The target is an IDEAL domain-containing protein from Bacillales.

Target sequence: MESYFVVTNKNGIKVQCLYYGNKQDNIVSGVETLKYGDILTVADYGKYVFGIGWYILIIVNEEINCFVPIKILEEAINSNNIQLMIELLTEHISLSYQLDKALEYKNKELFLCISNKHRHLQSLIEKISLISSAL

Starting antibody Fv, with the heavy chain (HC) and light chain (LC) each numbered sequentially: VH: EVKLEESGGGLVQPGGSLKLSCAASGFTMNLGAMSWVRQTPDKRLELVAATLLLVDITYYPDSVKGRFTISRDRAKNTLYLQMSSLKSEDTAMYYCTRTTYEKGDPFSYWGQGTLVTVSA VL: DIVMTQSQKFMSTSVGDRVTVTCKASQNIGNRLAWYQQKPGQSPKGLIYSASNRLSGVPDRFIGSGSGTDFTLTISNVQSGDLAEYFCQQSASPNPTFGAGTKLELK

Structure prediction before any mutation:
């Protein structure tokens, strides 16, 4: 996968997972909540479950490997409940530039709007950085 | 509106190679699946290659495995089928298709097709 | 691979009639079956997904039914525009396979 995804829904996302146990070919089913700020690596690997469809391997915070229905991942992407990390970082840089421009043009209303968005995104990026450092 | 337009078909001798293109518009190649489905002269339909779009997982039936390769160029929003070691039984109309998972995985969108004829 | 059998290659009908196209899977596929319509010179067009659900824009006279191994597409009040070839297709496996088709013709 070209990059990492981040869970951006503050309530998280509940998914039915299949994951490897400690035994060879042992797959356990369960319900997981992917939490706000979790870093997801979506692997180019999956399993087709007869009569149901594709489950795709994800790695949560480089710790937990589980298979998630591809439909759930795609719905989460379409609804912006998970987003590409590079897109979040790019948006942060863009907001920083817009903040500078709002100051330059002395546009108070625009500055306050951008500042609020920038602050919320900065908080998420700091959370992501802490998780990445611990891994 | 989703549109799929195939090109690159033609006449080729056995053992030859051909690369088909499918220009896509009306959606970004990031979600769902895309496939190549062929229809032989007797009207039989057969999947020959498929790829998931979120992840790089591909499928080929045994009849073409090792000879056909599906690929995509996201910047050009174009799907490809590289065909090699062509045989007379590969003669068919080749359709580009797109599937979304919300409708139980049917081949939801079809292009007009491009004809491939393999003949000595 | 799952083999999909459409035992009738041709069916003759008249406008206004009711016809039933059958499709049999070589193993249980649940409801993972789709129906396609193909008119002469055109690419296939989806009609039914998940055995019984009509795609958007498909008239109510197209009724899909069945589960497991035995499936039917019923066309009530046949119109001249319904004269086409009909294919079933299973999606229960990573290699989705098609039936050989049933061509609906005027008597």
């Amino acid at each position: 996968m070209e990059s990492y995804f981040v869970v951006t829904n503050k309530n998280g996302i509940k998914v039915q997972c299949l994951y490897y146990g400690n035994k060879q070919d042992n797959i356990v089913s369960g319900v997981e909540t992917l939490k706000y700020g979790d870093i997801l690596t979506v692997a180019d690997y999956g399993k087709y479950v007869f009569g149901i469809g594709w489950y795709i391997l994800i790695i949560v915070n480089e710790e937990i490997n589980c298979f998630v229905p591809i439909k759930i991942l795609e719905e989460a992407i379409n609804s912006n409940n998970i987003q590409l990390m590079i897109e979040l970082l790019t948006e942060h840089i863009s907001l920083s530039y817009q903040l500078d421009k709002a100051l330059e043009y002395k546009n108070k209303e625009l500055f306050l709007c951008i500042s609020n968005k920038h602050r919320h995104l900065q908080s998420l990026i700091e959370k992501i950085s802490l998780i990445s450092s611990a891994l | 509106e989703v549109k799929l337009e195939e090109s690159g078909g033609g006449l080729v001798q056995p053992g030859g190679s051909l690369k088909l293109s499918c220009a896509a518009s009306g959606f970004t190649m990031n979600l769902g699946a895309m496939s190549w489905v062929r229809q032989t002269p007797d009207k039989r339909l057969e999947l020959v290659a498929a790829t998931l779009l979120l992840v790089d997982i591909t499928y080929y039936p045994d009849s073409v495995k090792g000879r056909f390769t599906i690929s995509r160029d996201r910047a050009k929003n174009t799907l490809y089928l590289q065909m090699s070691s062509l045989k007379s039984e590969d003669t068919a109309m080749y359709y580009c298709t797109r599937t979304t998972y919300e409708k139980g995985d049917p081949f939801s969108y079809w292009g007009q097709g491009t004809l491939v004829t393999v003949s000595a | 691979d799952i083999v999909m059998t459409q035992s009738q290659k041709f069916m003759s009908t008249s406008v206004g009639d009711r016809v039933t196209v059958t499709c049999k899977a070589s193993q249980n596929i649940g409801n993972r079956l789709a129906w396609y319509q193909q008119k002469p010179g055109q690419s296939p067009k989806g009609l039914i997904y998940s055995a019984s659900n009509r795609l958007s824009g498909v008239p109510d006279r197209f009724i899909g039914s069945g589960s497991g191994t035995d499936f039917t597409l019923t066309i009530s009040n046949v119109q001249s525009g319904d004269l086409a070839e009909y294919f079933c297709q299973q999606s229960a496996s990573p290699n989705p396979t098609f039936g050989a088709g049933t061509k609906l013709e005027l008597k």

All structures and effects described here come from a structural model and, however plausible, have not been verified by experiment.

The first mutant combines HC L52Y, HC I57V and LC R32Q, and predicted affinity falls sharply. In the parent, the CDR-H2 residues HC Leu52 and Ile57 flank target Trp54, also reaching target Ile70 and Asp44/Tyr45 respectively, while LC Arg32 rests on target Gly51. The mutant has no reliable pose, but adding a hydroxyl and shortening a side chain may disturb this nonpolar cluster.

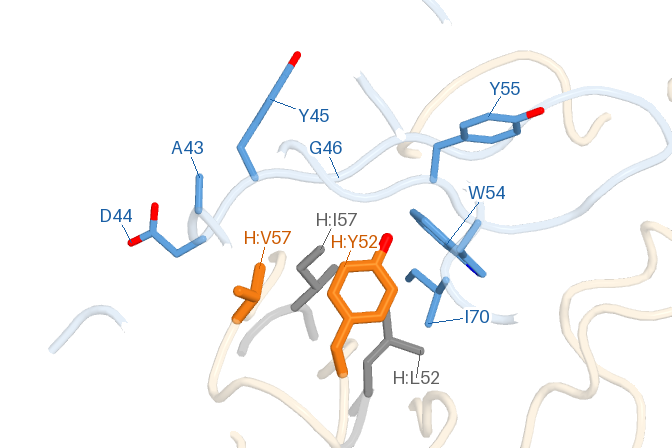
HC I57V and L52Y near target Asp44, Tyr45, Trp54 and Ile70, with old side chains gray, new ones orange and target residues blue. Each close-up shows one of several predicted models, with close polar atoms joined by dashes; the text counts only contacts that most of the models share.

HC L31R, HC L52N and LC S93G make a poorer predicted binder, docked differently. HC Leu31 in CDR-H1 lay against target Glu74 and Ile77, whereas arginine forms a salt bridge with target Asp25. HC Asn52 hydrogen-bonds to the backbone of target Phe50, and LC Gly93 bonds to target Tyr48. These polar contacts apparently cannot replace the leucines' packing.

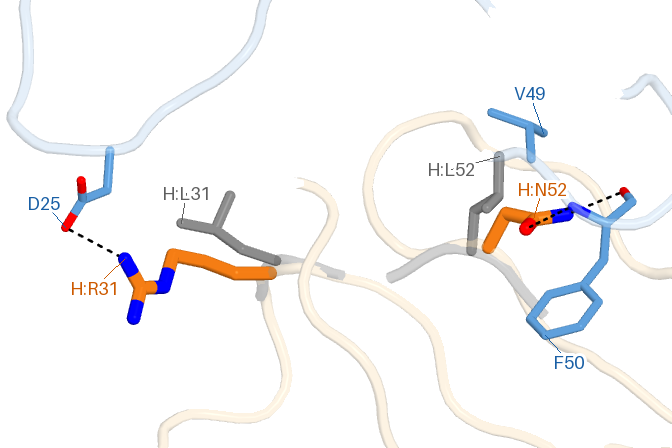
HC L52N and L31R with target Asp25, Val49 and Phe50, the old binder superimposed on the new pose.

Together, HC D56N, HC I57R and LC A92L are predicted to be strongly deleterious, leaving no dependable pose. The parent's HC Asp56 bonds through its backbone to target Asp44, and LC Ala92 touches target Phe50 and pairs backbones with Gly51. Leucine may crowd that close approach, and arginine may suit the aromatic neighbors of HC 57 poorly.

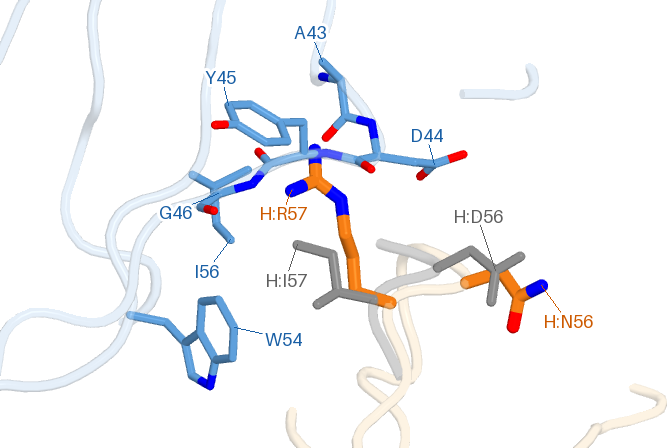
HC I57R and D56N overlaid on the parent's pose, near target Asp44, Tyr45 and Trp54.

HC L31K, L52Y and Y101F are predicted to diminish binding greatly. HC Tyr101 in CDR-H3 normally lies on target Ile70 and Glu74, along the same helix as HC Leu31. Lysine might seem a good partner for that glutamate, yet no convincing complex emerges, and the cause cannot be pinned on one substitution.

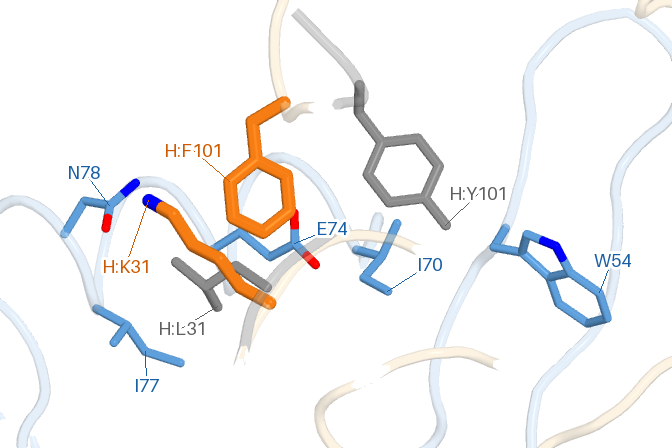
HC Y101F and L31K overlaid on the parent's pose, near target Ile70, Glu74 and Ile77.

With HC L31R, G32P and Y101R, predicted affinity again falls steeply and the pose is uncertain. All three original residues contact target Glu74, HC Gly32 through a backbone hydrogen bond. Proline has no amide hydrogen to donate, and the arginines probably cover the helix's isoleucines poorly.

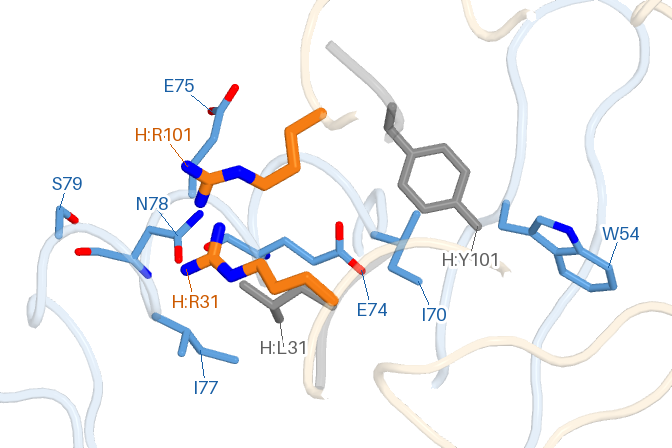
HC Y101R and L31R overlaid on the parent's pose, near target Ile70, Glu74 and Ile77.

HC G32K, LC S93Y and LC P94L give a far poorer predicted binder with no settled pose. In the parent's CDR-L3, LC Ser93 grazes target Tyr48 and Phe50, and LC Pro94 lies against Tyr48. Each substitution adds bulk, which may obstruct the backbone's approach to the target.

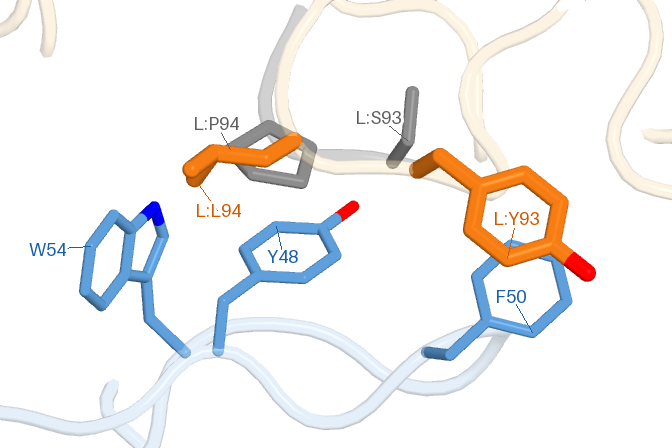
LC P94L and S93Y overlaid on the parent's pose, near target Tyr48, Phe50 and Trp54.

HC G32S, HC L54P and LC S91G are predicted to weaken binding severely. HC 32 loses its bond to target Glu74, HC 54 leaves target Leu73 and Ile77, and HC Leu31 no longer packs against Glu74. LC 91 keeps its backbone bond to target Tyr48, and HC Tyr101 and LC Ser93 gain bonds, so the damage probably lies in the lost helix contacts.

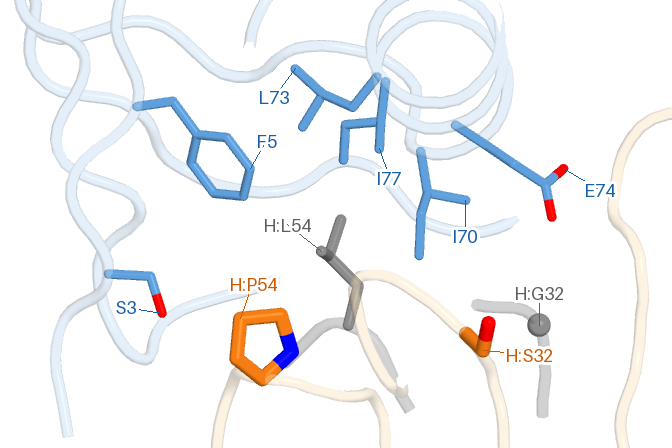
HC L54P and G32S beside target Leu73, Glu74 and Ile77.

HC L52F, HC E102Q and LC S91D are predicted to boost binding, and this mutant becomes the parent. HC Phe52 covers target Trp54 and Ile70 as leucine did, and HC Gln102 just brushes target Asn78. LC Asp91 retains the backbone bond to target Tyr48, now joined by bonds from LC Ala92 and Ser93, the latter also packing against target Phe50. A better-seated CDR-L3 could explain the gain.

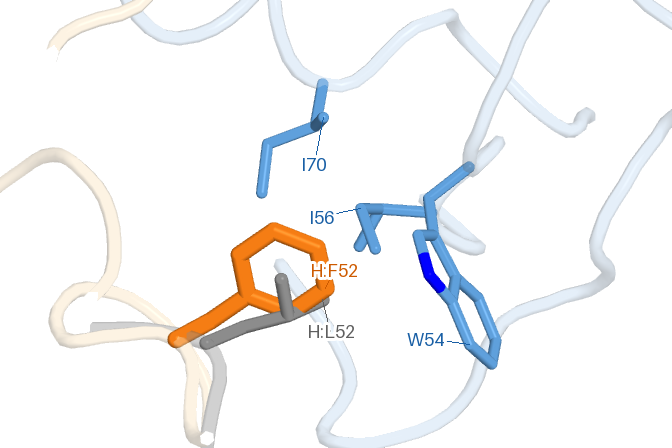
HC L52F beside target Trp54, Ile56 and Ile70.

Against this new parent, HC L31Q, L54N and D56N are predicted to be highly deleterious, and no trustworthy pose remains. HC Leu54 had nestled among target Phe5, Leu73 and Ile77, with HC Leu31 also covering Ile77. Polar amides are likely poor replacements on so greasy a patch.

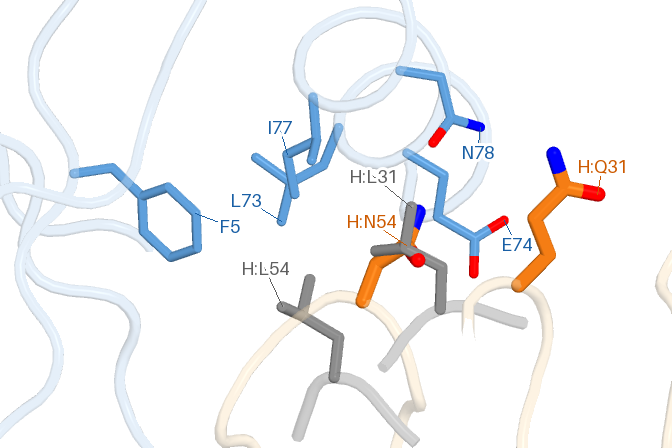
HC L54N and L31Q near target Phe5, Leu73, Glu74 and Ile77.

Predicted affinity falls markedly with HC I57P, HC Y101F and LC P94Y. HC Phe101 and LC Tyr94 keep their predecessors' partners, but HC Pro57 loses target Tyr45 and Trp54, retaining only Asp44. That lost aromatic packing is the likeliest cause, even though HC Phe52 picks up target Ile56.

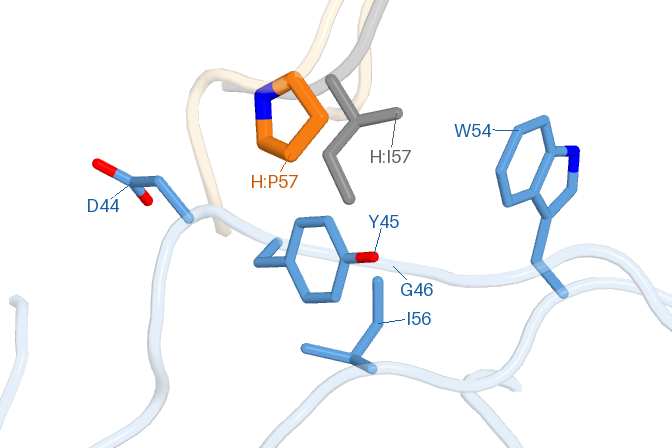
HC I57P beside target Asp44, Tyr45 and Trp54.

HC L31I, LC D91F and LC S93Q are predicted to diminish binding. HC Ile31 still covers target Glu74 and Ile77, although HC Tyr101 loses touch with target Lys71. LC 91 and 93 both give up their backbone bonds to target Tyr48, suggesting that the bulkier pair unseats CDR-L3.

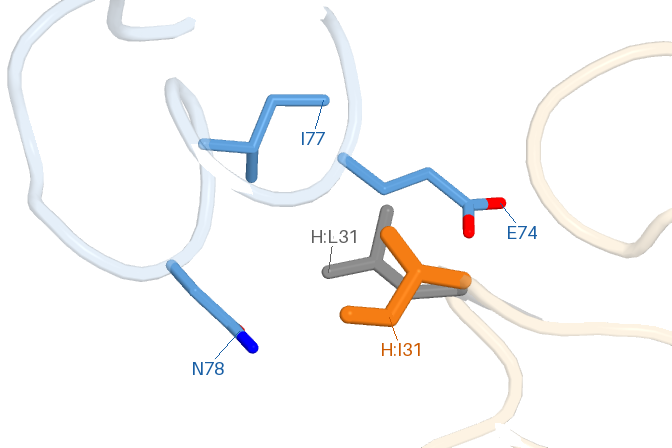
HC L31I beside target Glu74, Ile77 and Asn78.

The mutant carrying HC G32S, HC L54V and LC S93D is a much poorer predicted binder, without a reliable pose. Serine may hinder the backbone approach of HC 32 to target Glu74, and valine may be too short for the patch at target Phe5. LC Asp93 also puts a charge beside target Phe50.

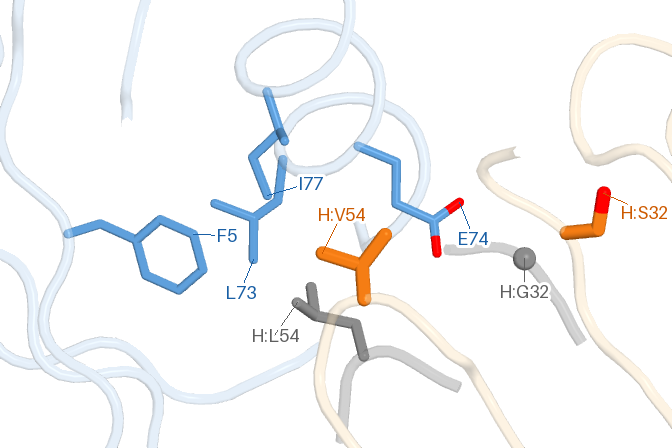
HC L54V and G32S near target Phe5, Leu73, Glu74 and Ile77.

HC F52N, HC Q102E and LC R32Y are predicted to weaken binding drastically, and the complex is ill defined. HC Glu102 merely restores the starting residue. More plausible causes are a small polar asparagine facing target Trp54 and Ile70, or a rigid tyrosine beside target Gly51.

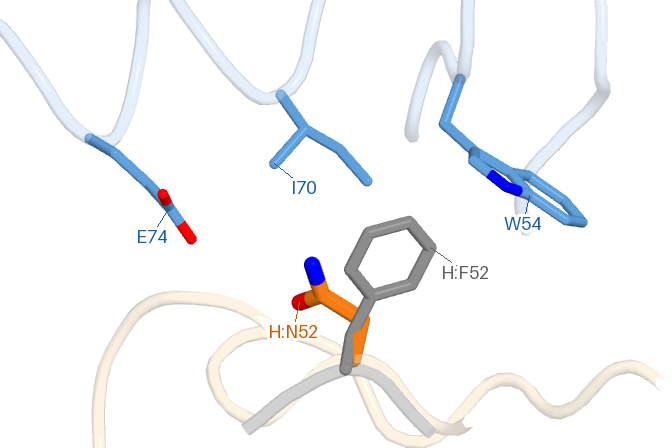
HC F52N near target Trp54, Ile70 and Glu74.

HC F52W, LC R32K and LC S93Q yield a poorer predicted binder, although all three positions keep their contacts. Elsewhere, HC Ile57 stops packing against target Asp44 and LC Ala92 loses its bond to target Tyr48. The larger indole may nudge its neighbors, but the contacts offer no clear explanation.

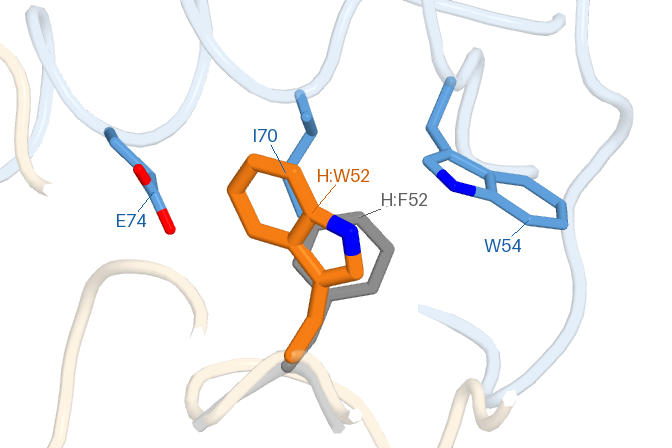
HC F52W beside target Trp54, Ile70 and Glu74.

With HC F52L, Q102E and K103R, predicted affinity rises, and this mutant becomes the parent. Leucine returns to target Trp54 and Ile70, and HC Glu102 now hydrogen-bonds to target Asn78, which glutamine only brushed. That bond may help, although LC Ala92 loses its own to target Tyr48. Like the lysine before it, HC Arg103 makes no lasting contact, so any contribution is probably indirect.

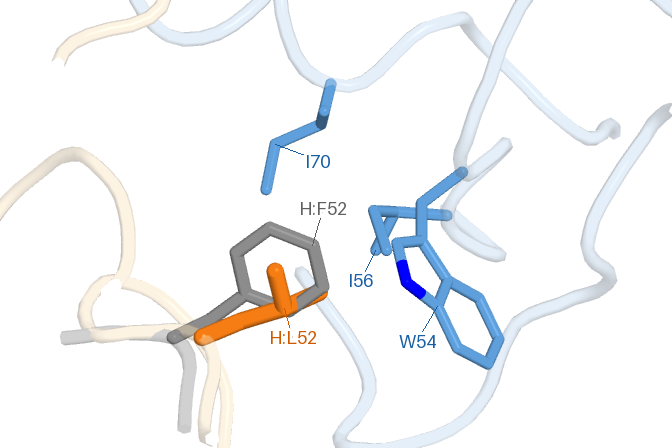
HC F52L beside target Trp54, Ile56 and Ile70.

HC L52K, D56P and Y101S are predicted to be deleterious, so the parent stands. HC Lys52 still packs against target Trp54 and Ile70, but brings a charge to nonpolar surroundings. HC Pro56 loses the backbone bond to target Asp44, and HC Ser101 gives up target Ile70 and Lys71. LC Arg32 also comes close to the like-charged Lys71. These changes seem to outweigh small gains at HC Leu54 and LC Ala92.

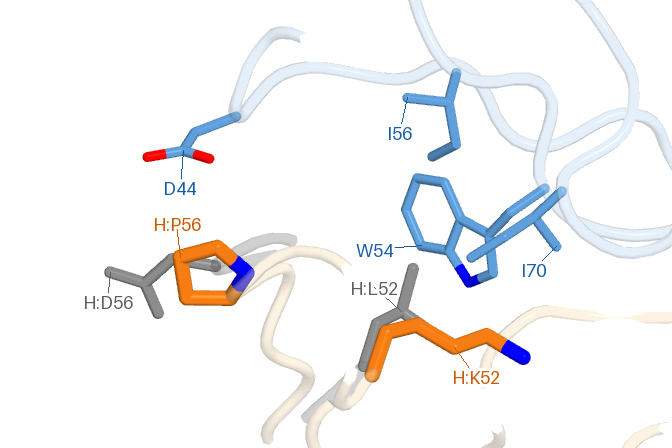
HC L52K and D56P beside target Asp44, Trp54, Ile56 and Ile70.

The best design overall is the mutant made with HC F52L, Q102E and K103R: VH: EVKLEESGGGLVQPGGSLKLSCAASGFTMNLGAMSWVRQTPDKRLELVAATLLLVDITYYPDSVKGRFTISRDRAKNTLYLQMSSLKSEDTAMYYCTRTTYERGDPFSYWGQGTLVTVSA VL: DIVMTQSQKFMSTSVGDRVTVTCKASQNIGNRLAWYQQKPGQSPKGLIYSASNRLSGVPDRFIGSGSGTDFTLTISNVQSGDLAEYFCQQDASPNPTFGAGTKLELK

It is a far better predicted binder than the starting antibody, with a confidently modelled interface. Only LC S91D and HC K103R differ from the start, and neither was tested alone.

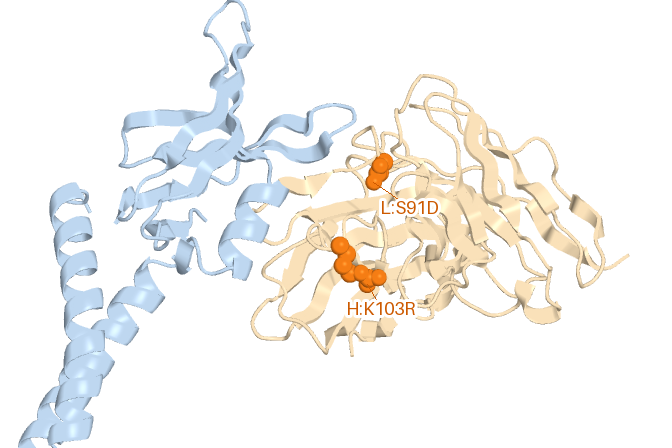
The final complex, with the target pale blue, the binder pale orange and the side chains changed from the start as orange spheres.

Because substitutions came in groups, preferences at single positions are inferences. The predictions favor a hydrophobic HC core: leucine at 31 and 54 against target Ile77, Leu73 and Phe5, leucine or phenylalanine at 52 against target Trp54 and Ile70, isoleucine at 57 against target Tyr45 and Trp54, and tyrosine at 101 along the helix.

Around that core, they favor hydrogen bonds from the backbones of HC Gly32 and Asp56 to target Glu74 and Asp44, and from HC Glu102 to target Asn78. The LC does best with Arg32 beside target Gly51 and a compact Asp91, Ala92, Ser93 and Pro94 stretch against target Tyr48, Phe50 and Gly51. They disfavor polar or charged replacements in the core, any side chain at HC 32, proline in the contacting HC loops and added bulk in CDR-L3.